A phenylalanine on a helix near the N-terminus sits at the centre of this site on Cmr5, a CRISPR type III-B/RAMP module-associated protein from Cyclobacteriaceae. The structures and outcomes described here were all computed, and none has been verified by experiment.

Target sequence, possibly one domain of the protein: MNKRIEQMIPLAFSAVEESQGLVENGAISKQYNGYIASFGASVVLSGMLMSLIYNHRNSTDQHRVRSEKDKSPLFRALFQVVKQYRNDTASQSGDLLAYYQACTDKRLLKSQIMDAAVAIKLVVRTFKLVD

Starting minibinder, 93 residues: MSKSKKRLFRELARILGIVLKHRFKRLIKGGLIDSSDVRRILSRARKNLEKAMDRISKKGKGVSSEDVEDEADKLLDEAMSEIRKVVDRRLKR

The binder's first helix lay across the target's Phe13 and its neighbours, while its third helix met the target's Arg125 and Thr126. Each design was compared with the parent sequence, meaning the best one up to that point. Every substitution is in the binder.

## Design 1

His22→Val + Asp73→Gln altered both contacting helices. His22 had rested against the target's Ile9, Pro10 and Phe13, and Asp73 had held Arg125 through a salt bridge and a backbone hydrogen bond. The pair was predicted to weaken binding greatly, and no reliable complex emerged. Valine is short and a poor helix former, and glutamine lacks the charge, so either could have been responsible.

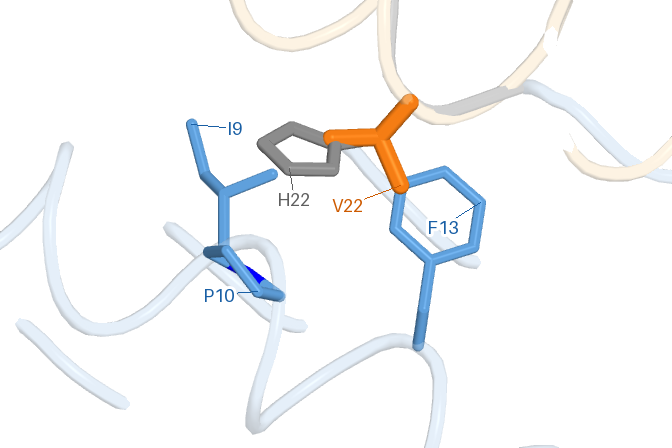
His22→Val beside the target's Ile9, Pro10 and Phe13, with the old side chain in gray, the new one in orange and target residues in blue. In every panel, a dashed line is a polar contact in that particular model; a bond that most other predictions lack is treated as absent in the text.

## Design 2

In Arg26→Pro + Asp73→Phe, the partner of the target's Arg125 was replaced along with an arginine that lay against Phe13 and Glu17, hydrogen-bonded to Ser14 and formed a salt bridge with Glu17. Predicted affinity was far lower, with no dependable placement of the binder. Salt bridges on both helices had been removed, and proline may also have distorted the first helix.

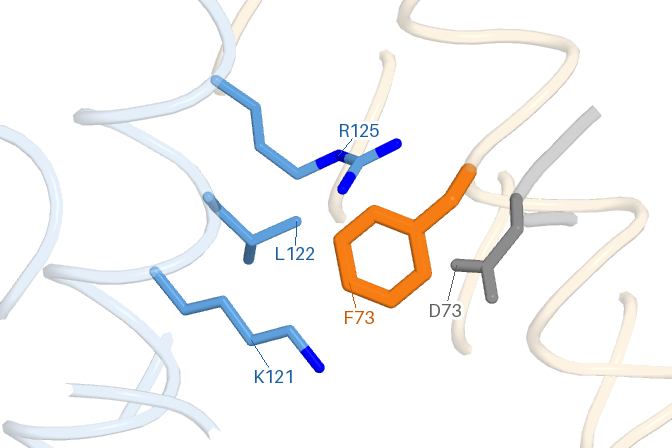
Asp73→Phe near the target's Lys121, Leu122 and Arg125.

## Design 3

Asp77→Thr changed the other aspartate paired with the target's Arg125. This design was predicted to bind worse. Threonine still hydrogen-bonded to Arg125, and the binder's Glu11 picked up a contact with Met1, but a neutral hydroxyl was probably a poor replacement for a carboxylate next to arginine.

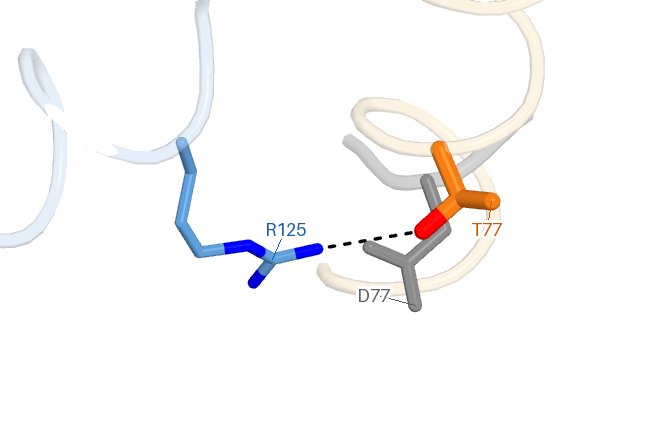
Asp77→Thr beside the target's Arg125.

## Design 4

Glu11→Arg reversed the charge of a first-helix residue that only grazed the target's Asn2. Predicted affinity was essentially unchanged. Arginine made the same glancing contact, suggesting that this position was too peripheral for its charge to matter.

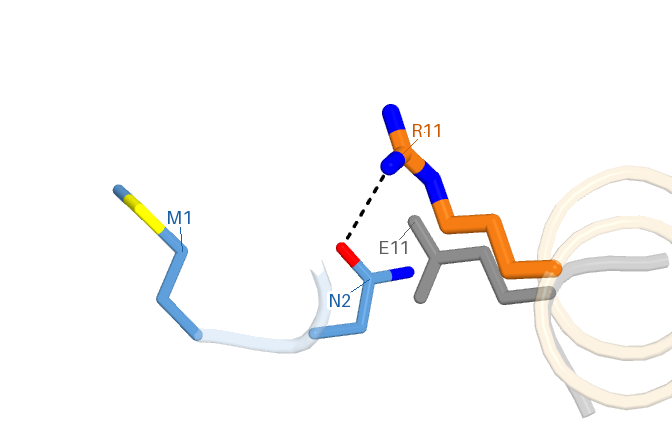
Glu11→Arg near the target's Met1 and Asn2.

## Design 5

Arg23→Tyr replaced a first-helix side chain that touched the target's Phe13, Thr126 and Phe127 and hydrogen-bonded to the Thr126 backbone. The calculation strongly disfavored it. Tyrosine kept everything except the Phe127 contact, so the contacts alone hardly explain the size of the loss. Thr126 ends a helix, where free backbone carbonyls tend to welcome a positive charge, and that charge may have been what was missed.

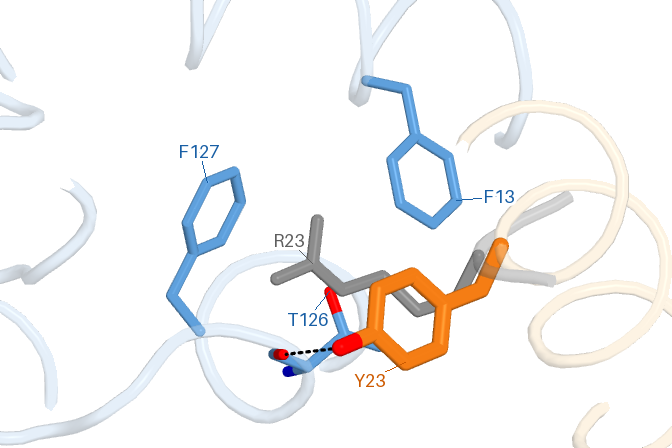
Arg23→Tyr among the target's Phe13, Thr126 and Phe127.

## Design 6

His22→Leu + Met80→Val involved the histidine over the target's Ile9, Pro10 and Phe13 and a third-helix methionine against Thr126. There was no appreciable predicted gain or loss. Leucine still reached Pro10 and Phe13, and valine still met Thr126, although both position 22 and the binder's Ile18 lost touch with Ile9. Together, these nonpolar replacements apparently covered enough of the same surface.

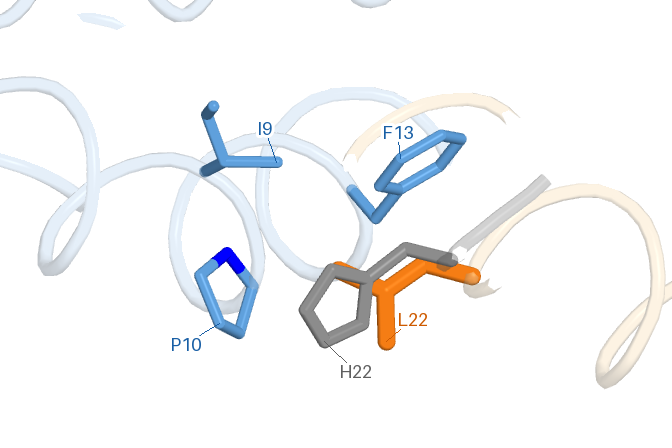
His22→Leu beside the target's Ile9, Pro10 and Phe13.

## Design 7

Arg26→Ile changed, on its own, the arginine spanning the target's Phe13, Ser14 and Glu17. It was predicted to bind much worse, and the complex could not be modelled with confidence. Isoleucine can offer neither the hydrogen bond nor the salt bridge. Since proline also lacks them, losing these interactions may have been enough to account for design 2.

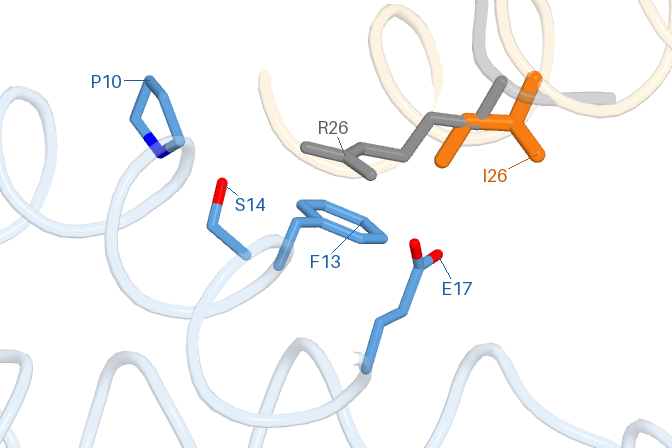
Arg26→Ile near the target's Pro10, Phe13, Ser14 and Glu17.

## Design 8

Arg84→Phe substituted a third-helix residue with no persistent target contact. The result was a large predicted gain, and this design became the parent sequence. The new ring settled against the target's Phe127 and Lys128, in the loop following Thr126. It probably extended the nonpolar interface, and removing a positive charge near Lys128 may have helped too.

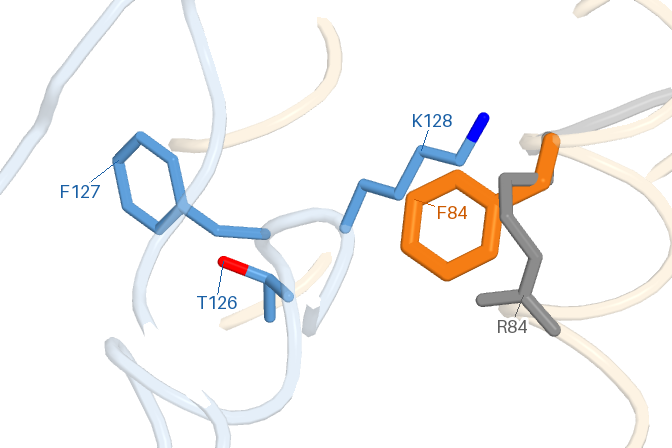
Arg84→Phe beside the target's Thr126, Phe127 and Lys128.

## Design 9

With Phe84 in place, Arg23→Met changed the residue lying among the target's Phe13, Thr126 and Phe127. Predicted affinity fell sharply, and no convincing bound arrangement remained. Methionine is long and flexible like arginine, but it is uncharged and its side chain cannot donate a hydrogen bond to the Thr126 backbone. Nonpolar reach alone seemed insufficient.

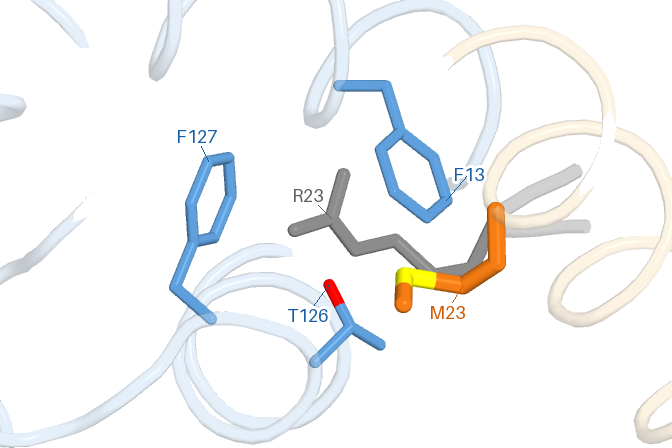
Arg23→Met among the target's Phe13, Thr126 and Phe127.

## Design 10

Ile18→Leu + Arg23→Met combined that same methionine with a change to the first-helix isoleucine against the target's Glu6 and Ile9. The pair was strongly disfavored by the calculation, which gave no trustworthy complex. Met23 alone had done as much, so little could be learned about Leu18 beyond its failure to compensate.

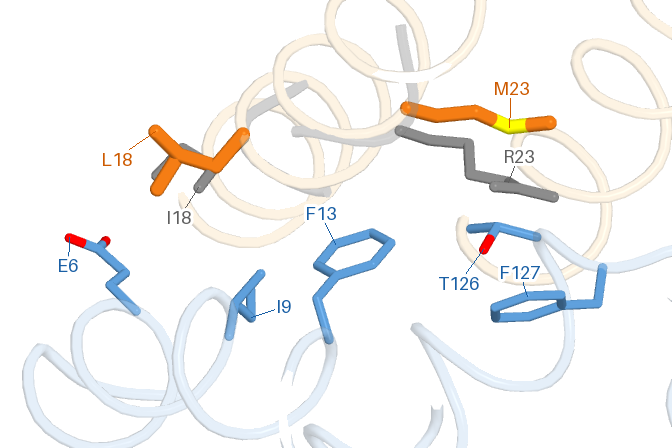
Ile18→Leu + Arg23→Met with the target's Glu6, Ile9, Phe13, Thr126 and Phe127.

## Design 11

Arg89→Ala shortened a side chain near the end of the third helix that had no lasting contact with the target. Predicted binding stayed about the same. Alanine also remained clear of the target and suits a helix, so there was presumably little to disturb.

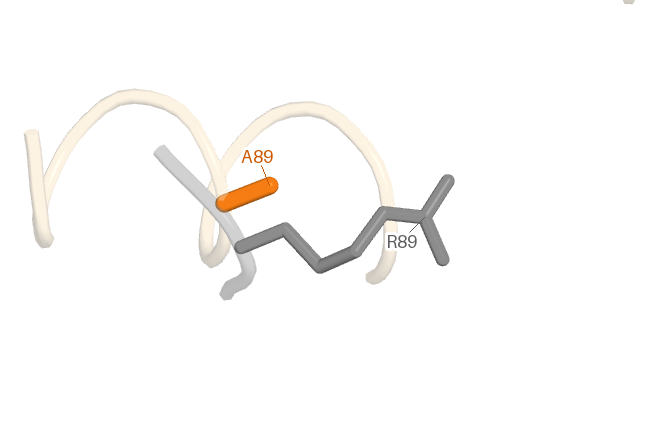
Arg89→Ala, with no target residue close enough to be drawn.

## Design 12

His22→Leu + Arg23→Met changed adjacent residues, the first touching the target's Ile9, Pro10 and Phe13, the second Phe13, Thr126 and Phe127. A large predicted loss followed, and the binder's placement became uncertain. Leu22 had been tolerated in design 6, albeit alongside Val80, making Met23 the likelier cause.

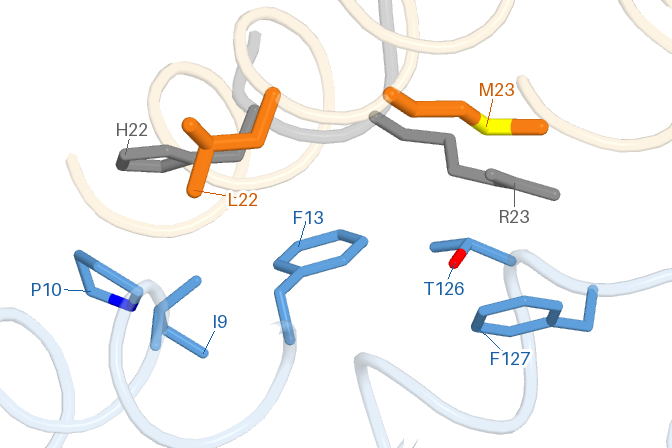
His22→Leu + Arg23→Met with the target's Ile9, Pro10, Phe13, Thr126 and Phe127.

## Design 13

Val19→Ala trimmed a first-helix residue nestled among the target's Ile9, Phe13 and Leu122. This was predicted to weaken binding. Alanine reached only Leu122, and probably left a gap in the hydrophobic patch that valine's branches had filled.

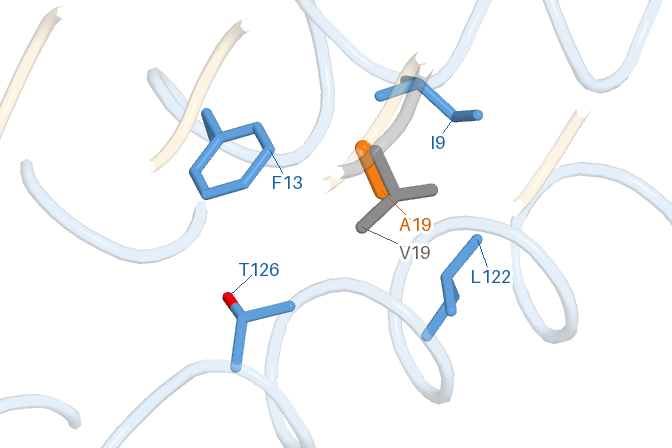
Val19→Ala near the target's Ile9, Phe13, Leu122 and Thr126.

## Design 14

Arg14→Tyr + Arg23→Lys replaced two first-helix arginines, one in a salt bridge with the target's Glu6, the other touching Phe13 and Phe127 and bonded to the Thr126 backbone. Predicted affinity was higher, and both substitutions passed into the parent sequence. Tyr14 lay against Met1 and Glu6 and hydrogen-bonded to Glu6. Lys23 kept the Phe13 and Thr126 contacts and the backbone bond, but no longer reached Phe127.

Neither was tested alone, so the gain belonged to the pair. Lysine had much the same contacts as tyrosine in design 5, which again pointed to charge as the important feature at position 23.

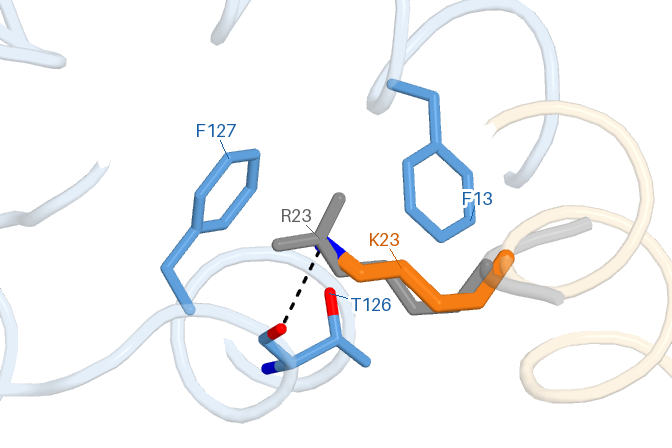
Arg23→Lys among the target's Phe13, Thr126 and Phe127.

## Design 15

His22→Leu + Lys23→Met altered the histidine over the target's Ile9, Pro10 and Phe13, and the lysine that touched Phe13 and bonded to the Thr126 backbone. The design was predicted to bind far worse and yielded no credible complex. As with the other Met23 designs, loss of the charged hydrogen-bond donor was the likely reason.

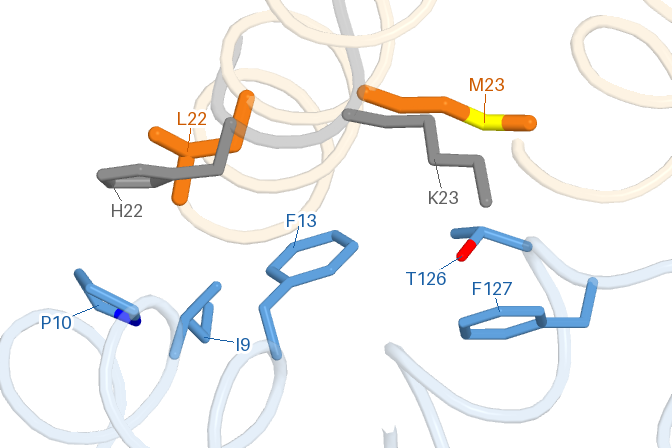
His22→Leu + Lys23→Met with the target's Ile9, Pro10, Phe13, Thr126 and Phe127.

## Design 16

Arg7→Glu + Ser36→Gly changed residues in the first and second helices, neither in steady contact with the target. The calculation showed no clear preference. The replacements also stayed off the interface, which probably explains why a charge reversal and a more flexible backbone were tolerated.

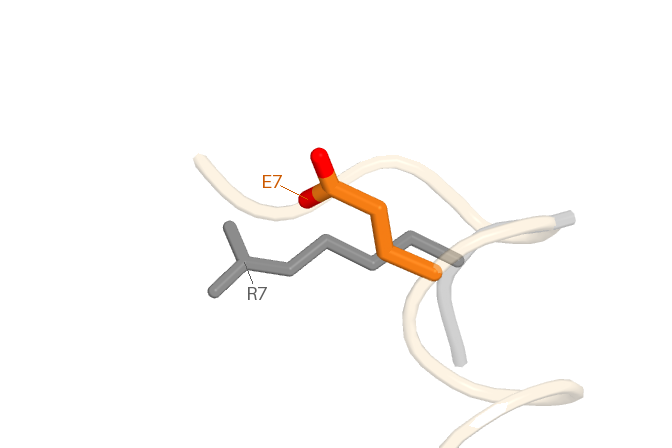
Arg7→Glu, with no target residue near enough to be shown.

## The resulting binder

The best sequence was design 14, carrying Arg14→Tyr + Arg23→Lys + Arg84→Phe: MSKSKKRLFRELAYILGIVLKHKFKRLIKGGLIDSSDVRRILSRARKNLEKAMDRISKKGKGVSSEDVEDEADKLLDEAMSEIFKVVDRRLKR

It was predicted to bind far better than the starting design, with a confidently modelled interface. The binder's Ile15 now also touched the target's Glu6, and its Asp88 formed a salt bridge with Lys128.

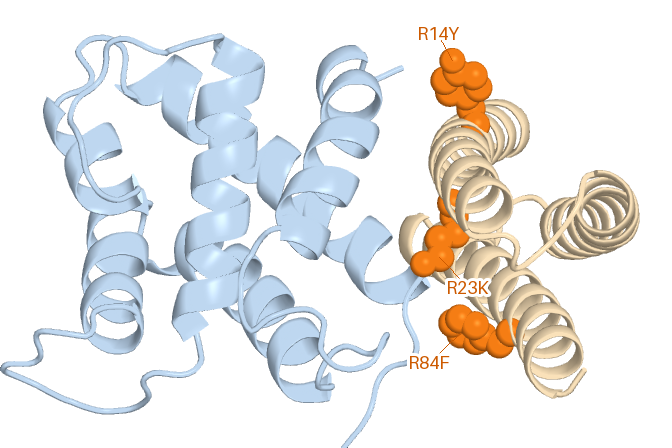
The final complex, with the target in pale blue, the binder in pale orange and side chains that differ from the start as orange spheres.

## What this target wants

The predictions favored a nonpolar centre bordered by complementary charges. On the binder's first helix, that meant valine rather than alanine at 19 to cover the target's Ile9, Phe13 and Leu122, with Ile18 and His22 alongside. Position 23 suited arginine or lysine, directed at the Thr126 backbone, and position 26 suited arginine, reaching Ser14 and Glu17. Tyrosine at 14, against Met1 and Glu6, was favored in combination with Lys23.

On the third helix, the clearest predicted gain came from phenylalanine at 84, against the target's Phe127 and Lys128. Aspartates at 73 and 77 held Arg125, though only 77 was tested alone, while Leu76 and Met80 added contact with Arg125 and Thr126. Binder positions 7, 11, 36 and 89 tolerated the changes tried. The calculations argued against shrinking Val19 or neutralizing Asp77, and most strongly against uncharged side chains at 23 or 26.